# Mutating a Minibinder Against a pRiA4b Orf3-like Protein

The target was a plasmid pRiA4b Orf3-like domain-containing protein from bacterial candidate phyla. Its binding site combined a partly hydrophobic loop surface with acidic and basic patches.

Target sequence: MFKGIPLIKQKVTNLDNPGNYKILDVASNLTLYRFARIIVKAFHFDFDHAFGFYNNIDDHYRSTKIFELFSDMPDVEHTPGAQGVKRFFMVSDLYKEDDTFLFLFDYGDGWRFKLEFLDDSEKVYHVPDSYYKIFESHGEDPEQYPNYD

Starting minibinder, 93 residues: RRRRRRRRRRRENRDRFLAMLLAGYLSELEENPDDPDLREHALAVVRDILTDYPLSDGIKESVAEAIRKLKRYARNESEKRRVKELEELLKKQ

Here is the predicted structure of the unmutated complex.
Amino acid sequence: MFKGIPLIKQKVTNLDNPGNYKILDVASNLTLYRFARIIVKAFHFDFDHAFGFYNNIDDHYRSTKIFELFSDMPDVEHTPGAQGVKRFFMVSDLYKEDDTFLFLFDYGDGWRFKLEFLDDSEKVYHVPDSYYKIFESHGEDPEQYPNYD
Amino acid sequence: RRRRRRRRRRRENRDRFLAMLLAGYLSELEENPDDPDLREHALAVVRDILTDYPLSDGIKESVAEAIRKLKRYARNESEKRRVKELEELLKKQ
Repeated sequence: MFKGIPLIKQKVTNLDNPGNYKILDVASNLTLYRFARIIVKAFHFDFDHAFGFYNNIDDHYRSTKIFELFSDMPDVEHTPGAQGVKRFFMVSDLYKEDDTFLFLFDYGDGWRFKLEFLDDSEKVYHVPDSYYKIFESHGEDPEQYPNYD
Repeated sequence: RRRRRRRRRRRENRDRFLAMLLAGYLSELEENPDDPDLREHALAVVRDILTDYPLSDGIKESVAEAIRKLKRYARNESEKRRVKELEELLKKQ
């Protein structure tokens, strides 16, 4: 008997404004690259900067699990110990041993989101890799490129 | 004036990011074109770029070159059909 691919439900909190958070599902078998794309789109940002996932939220430099876009790229310095996001690691792999992760988007502007595993959702046999579902959306999303006139 | 500079910086950030993605996914594939996962990931990222962004002329040229490379590396009829779909998406840009 085949089981479908579960959705993973998590809370995603903008750490610059913790009242701004979302409860969302994504497919458990998405690559971390695809997951990053979904998070960024869910907060109405352009997906236009590098990013990483870190299991030590308070001090990501002390993380023991690090997944960075730069680790998949040629001709850029790779963080020692960081793994890639494009092929070998899925959303379900983040939450195997850790219930929370930091998602850091744009190393210049430093957008920080806390990821908190909530539950496996209803099984889904097949969804497109752009699929996500927002169950709750709280607070006002920030402007990625605000007007400072 | 400030709105114009902000839109220009936004486009420059996007173009820099897209160029990095194209280079990253295609350089590894060029070194290992027999790896089906690398072909799959490159096909997918080029499709993302064509569907998610308005493209500058420079990025359009880079995408066109990427599609030509993917056409050379395609190993089966499914991949050849996906390359054809990418060519059509580029025309619509």

All structures and outcomes here were computed, so each effect on binding is a prediction and not a measurement. Every variant was made from, and compared with, the best design so far, called the incumbent. Mutated residues always belong to the binder.

## Arg4 to Pro, Asn13 to Glu, Glu28 to Asp

Arg4 had no stable contact, while in helix 1 Asn13 lay against target His49 and Glu28 formed salt bridges with target Lys86 and Arg87. Predicted binding after these mutations was better than that of the starting design.

Glu13 stayed against His49, Asp28 kept only the Lys86 bridge, and binder Phe17 gained target Leu69. No mutation could be credited alone, and all were carried forward.

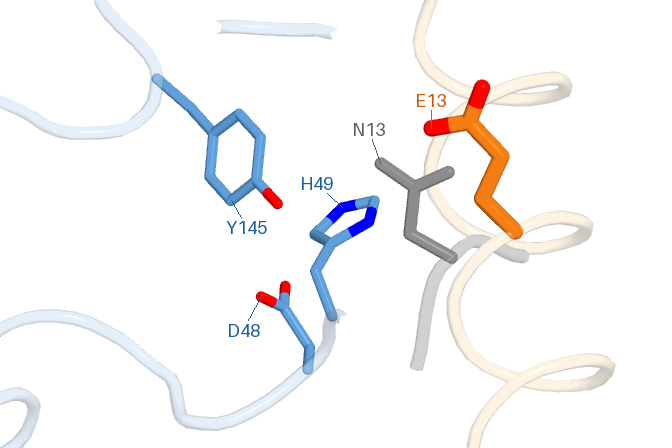
Asn13 to Glu, with the old side chain gray, the new one orange, and target Asp48, His49 and Tyr145 blue. These views use one predicted model apiece and draw its polar contacts as dashes; the discussion ignores those that don't recur across predictions.

## Arg10 to Thr, Leu38 to Ala, His41 to Gln, Asp48 to Ser

Arg10 in helix 1 touched target Tyr145. In helix 2, Leu38 and His41 rested against target Arg87, and Asp48 paired with target Arg34 and Arg37. Given these mutations, the binder was expected to bind worse.

The binder shifted, Thr10 lost Tyr145, Ala38 only grazed Arg87, and Ser48 met Arg37 without a salt bridge. Lost charge pairing and packing probably both contributed, and the incumbent stayed.

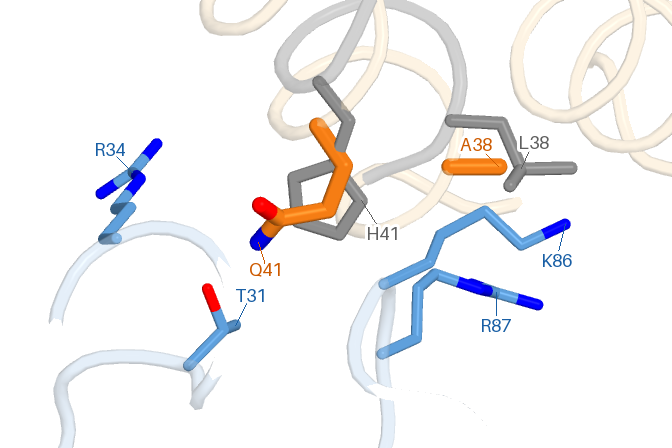
His41 to Gln and Leu38 to Ala, with target Thr31, Arg34, Lys86 and Arg87.

## Asp48 to Gly

Here binder Asp48, the partner of target Arg34 and Arg37, was changed alone. When glycine was introduced, modelled binding was greatly weakened.

Gly48 scarcely reached Arg37, and binder Met20 lost target Leu69 and Phe70. A new bridge from binder Glu40 to target Arg34 apparently could not replace a carboxylate positioned to serve the neighboring arginines together. Asp48 was retained.

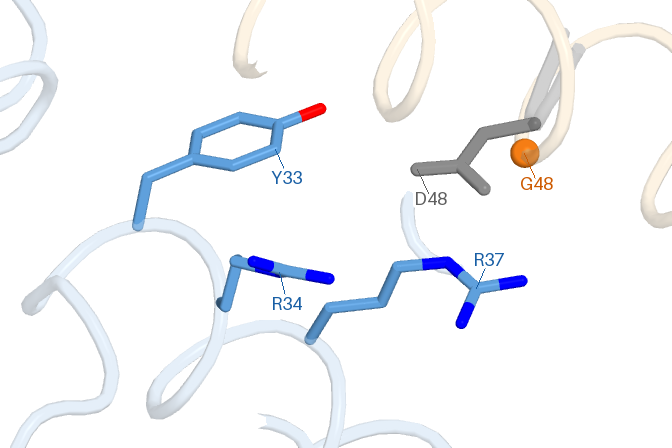
Asp48 to Gly, with target Tyr33, Arg34 and Arg37.

## Arg10 to Gln, Asp37 to Lys, His41 to Ala, Asp57 to Pro

Arg10 touched target Tyr145 and His41 touched target Arg87, whereas Asp37 and Asp57 had no lasting partners. The variant came out far behind the incumbent in the prediction and was discarded.

Gln10 kept Tyr145, but Ala41 lost Arg87. That hardly explained so large a drop. Proline may have disturbed helix 3, or Lys37 may have suited the basic target patch poorly.

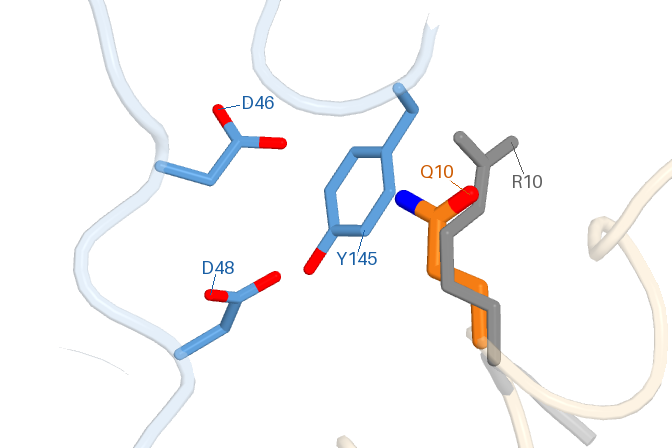
Arg10 to Gln, with target Asp46, Asp48 and Tyr145.

## Arg2 to Pro, Arg10 to Gln, Leu26 to Lys, Tyr53 to Ala

Arg2 and Leu26 lacked stable contacts, and Arg10 touched target Tyr145. Loop residue Tyr53 lay against target Phe47 and hydrogen-bonded to its backbone. The computed verdict was strongly destabilizing for binding.

Gln10 added a hydrogen bond to target Asp46, but Ala53 made no contact, and binder Met20 and Leu21 lost target Leu69. Removing the tyrosine plausibly released an anchor, though its effect was not isolated. None of the mutations was kept.

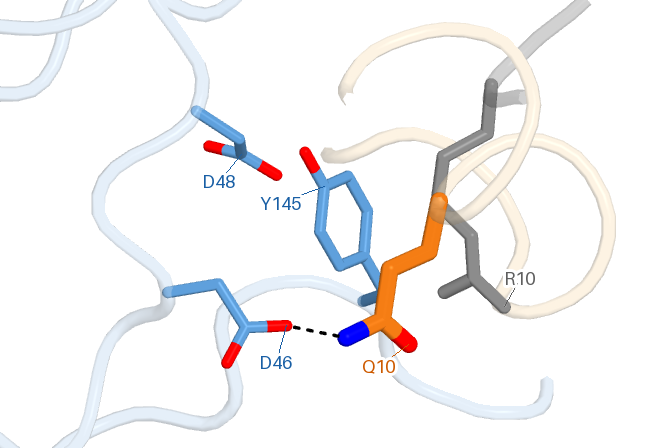
Arg10 to Gln, shown beside target Asp46, Asp48 and Tyr145.

## Tyr25 to Glu

Tyr25 in helix 1 leaned on target Lys86. Predicted binding after the mutation was on par with that of the incumbent.

Glu25 formed a salt bridge with Lys86, while binder Leu21 lost target Tyr33 and binder Gly24 lost its backbone hydrogen bond to Lys86. Gains and losses seemingly cancelled, and Tyr25 stayed.

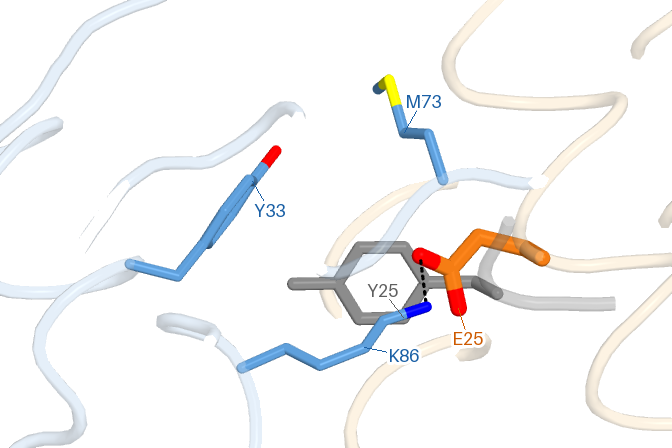
Tyr25 to Glu, with target Tyr33, Met73 and Lys86.

## Gly24 to Ser

Gly24 in helix 1 offered only a backbone hydrogen bond to target Lys86. Given serine, the binder was expected to bind better.

Ser24 kept that bond, added a side-chain hydrogen bond to Lys86, and nestled against target Phe70 and Met73. A small hydroxyl-bearing side chain probably filled vacant space while satisfying a polar partner. This variant became the incumbent.

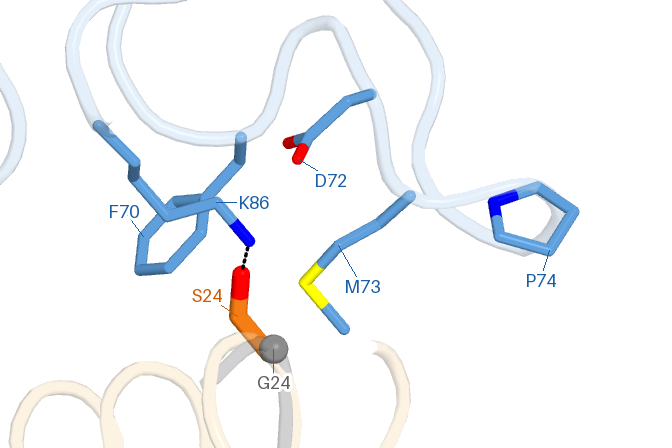
Gly24 to Ser, with target Phe70, Asp72, Met73, Pro74 and Lys86.

## Glu13 to Asp, Phe17 to Lys, Ser24 to Ile

Glu13 touched target His49, Phe17 covered target Asp48, His49, Leu69 and Phe70, and Ser24 engaged target Phe70, Met73 and Lys86. When these mutations were introduced, predicted binding was severely weakened.

The binder could not be placed reliably, leaving its contacts unknown. A charge on the hydrophobic patch or crowding by branched Ile24 could have been responsible. The incumbent stood.

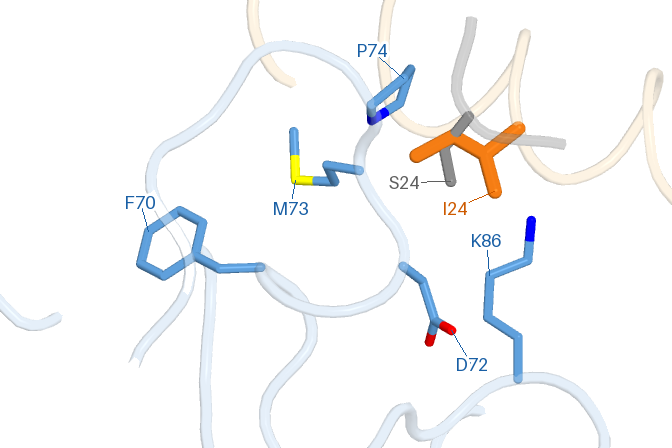
Ser24 to Ile, with target Phe70, Asp72, Met73, Pro74 and Lys86.

## Arg7 to Lys

Arg7, early in helix 1, had no persistent target contact. The variant came out level with the incumbent in the prediction.

Lys7 also found no partner, so exchanging one positive side chain for another probably mattered little. The variant was not adopted.

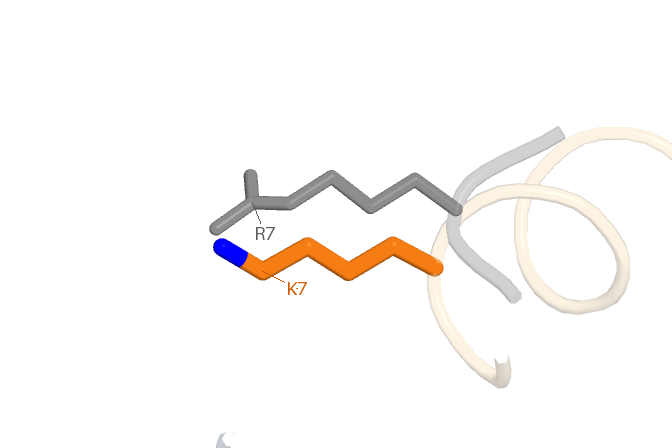
Arg7 to Lys, with no target residue near enough to draw.

## Arg6 to Ser, Arg7 to Lys, Asn32 to Glu, Ala44 to Gly

Arg6 in the N-terminal loop brushed target Tyr148, and Ala44 in helix 2 brushed target Arg34. Arg7 and loop residue Asn32 had no stable partners. The computed verdict was stabilizing for binding.

Glu32 formed a salt bridge with target Arg87, binder Phe17 gained target Phe47, and binder His41 hydrogen-bonded to the backbone of target Lys86. The new charge pair was a plausible contributor, though never tested alone. All four mutations were carried forward.

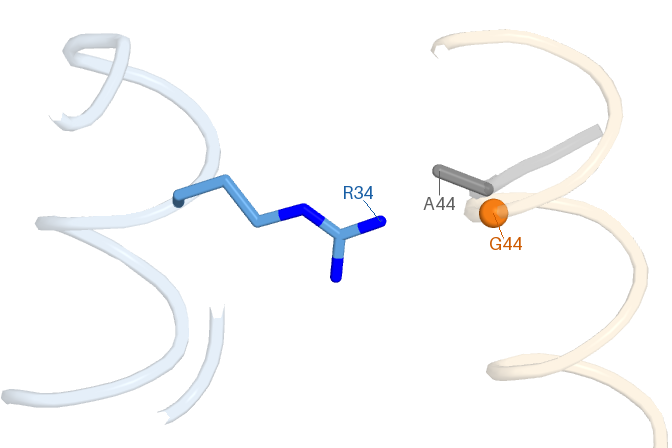
Ala44 to Gly, with target Arg34.

## Arg1 to Tyr, Arg2 to Tyr, Leu21 to Ala, Asp52 to Ile

Arg1 was unengaged, but Arg2 now paired with target Asp16 and contacted target Asp109, Gly110 and Trp111. Leu21 sat against target Tyr33, Leu69 and Phe70, and Asp52 in helix 2 bridged target Arg37 and Lys41. Predicted binding after these mutations was far worse than that of the incumbent.

No dependable model of the complex emerged, and the variant was dropped. It had probably sacrificed charge pairing and hydrophobic packing at once.

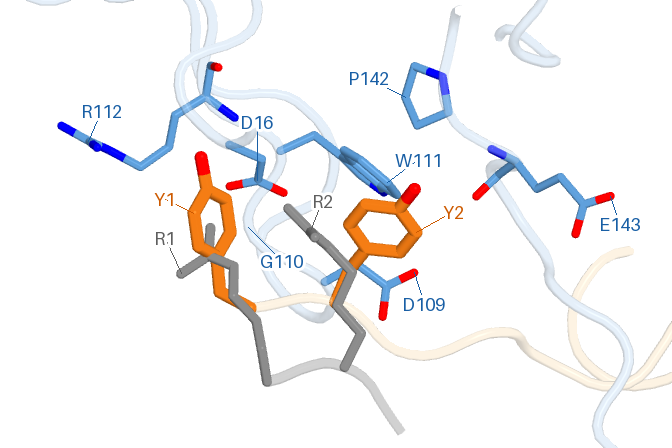
Arg2 to Tyr and Arg1 to Tyr, laid onto the earlier design's pose, with target Asp16, Asp109, Gly110 and Trp111.

## Phe17 to His, Ser24 to Tyr, Tyr53 to Ile

Phe17 spanned target Phe47 through His49, Leu69 and Phe70. Ser24 hydrogen-bonded to target Asp72 and Lys86, and Tyr53 held target Phe47. Given these mutations, the binder was expected to bind worse.

His17 lost Phe47 and Leu69, Tyr24 touched Lys86 without hydrogen-bonding to it, and Ile53 traded Phe47 for target Asp46. Poorer hydrophobic coverage and lost hydrogen bonds were likely causes. The incumbent remained.

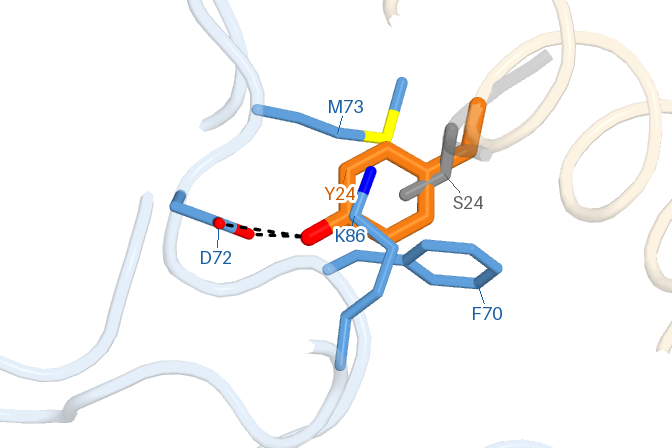
Ser24 to Tyr, with target Phe70, Asp72, Met73 and Lys86.

## Arg5 to Gln, Phe17 to Ala, Leu21 to Ala, Glu32 to Asn

Loop residue Arg5 paired with target Asp106 and Asp109, Phe17 and Leu21 shared target Leu69 and Phe70, and Glu32 bridged target Arg87. When these mutations were introduced, modelled binding was greatly weakened.

The binder moved. Gln5, Ala17 and Asn32 had no stable contacts, and Ala21 kept only target Tyr33. Alanines were presumably too short to cover the hydrophobic patch, and neutral amides could not form salt bridges. The variant was set aside.

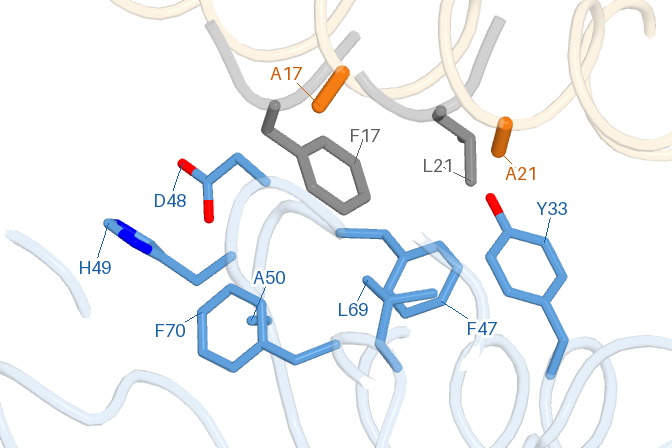
Phe17 to Ala and Leu21 to Ala, with target Tyr33, Phe47, His49, Leu69 and Phe70.

## Arg5 to Asn, Arg14 to His, Asp35 to Asn, Gly44 to Asp

Arg5 bridged target Asp106 and Asp109, Arg14 touched target Asp48, loop residue Asp35 paired with target Arg87, and Gly44 grazed target Arg34. The variant came out behind the incumbent in the prediction.

His14 kept its contact, but Asn5 and Asn35 lost the salt bridges, and Asp44 sat near target Asp129, a like charge. Poorer charge matching was the likely cost, and the mutations were not kept.

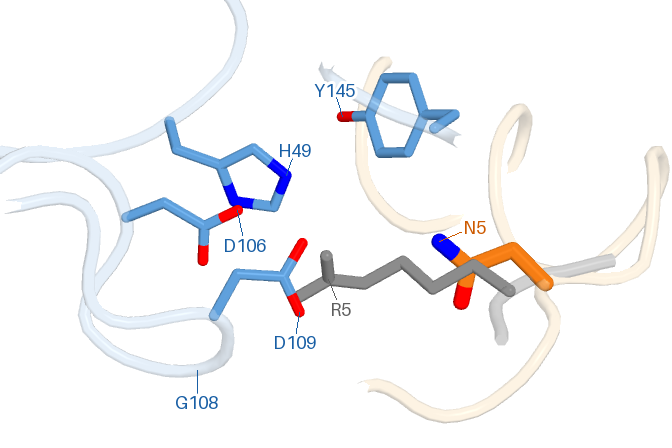
Arg5 to Asn, with target His49, Asp106, Gly108, Asp109 and Tyr145.

## Arg2 to Leu, Arg10 to Val, Phe17 to Val

Arg2 held target Asp16 and the backbone of target Asp109 and Gly110, Arg10 touched target Tyr145, and Phe17 covered the patch around target Leu69 and Phe70. The computed verdict was strongly destabilizing for binding.

Val10 kept Tyr145, but Leu2 merely skimmed target Tyr148 and Val17 reached only target Met73. Binder Met20 and Ser24 lost Phe70. Hydrophobicity apparently could not replace the arginine's charge or the ring's reach, and the incumbent was retained.

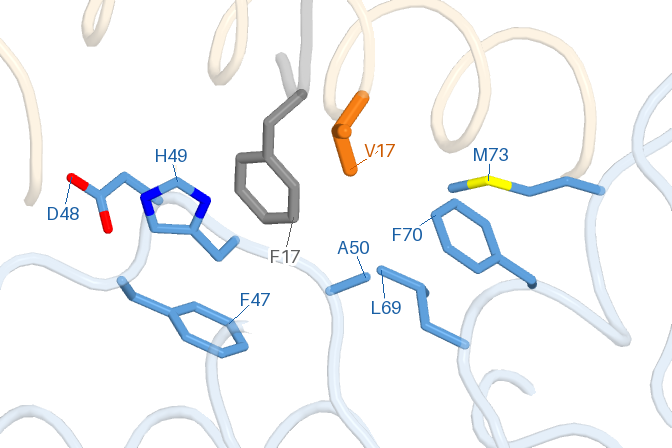
Phe17 to Val, with target Phe47, His49, Leu69, Phe70 and Met73.

## The resulting design

The best design carried Pro4, Ser6, Lys7, Glu13, Ser24, Asp28, Glu32 and Gly44. It was predicted to bind far better than the start, with a confidently modelled interface.

Final sequence: RRRPRSKRRRREERDRFLAMLLASYLSDLEEEPDDPDLREHALGVVRDILTDYPLSDGIKESVAEAIRKLKRYARNESEKRRVKELEELLKKQ

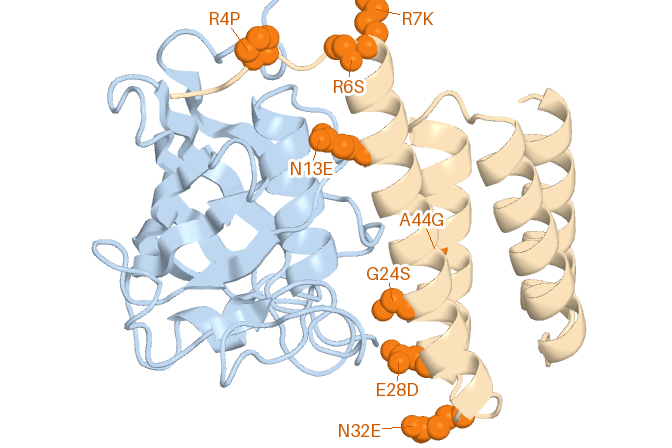
The final complex, with the target pale blue, the binder pale orange, and side chains that differ from the start as orange spheres.

## What this target wants from a binder

The predictions favored a hydrophobic center on helix 1, with a large nonpolar ring at binder position 17 and leucine at 21 covering target Leu69 and Phe70. Beside it they favored small, polar Ser24 bonding to target Lys86, and Tyr53 holding target Phe47.

Around this center they favored complementary charges: binder Asp48 and Asp52 facing target Arg34, Arg37 and Lys41; acids at binder positions 28, 32 and 35 facing target Lys86 and Arg87; and binder Arg2 and Arg5 facing target Asp16, Asp106 and Asp109. Single mutations supported Ser24 and Asp48 and showed tolerance for Lys7 and Glu25. The other preferences rested on contacts and grouped mutations.

The predictions argued against shrinking the hydrophobic center or making it polar, placing bulky residues at position 24, and removing the surrounding charges, particularly the carboxylate of binder Asp48.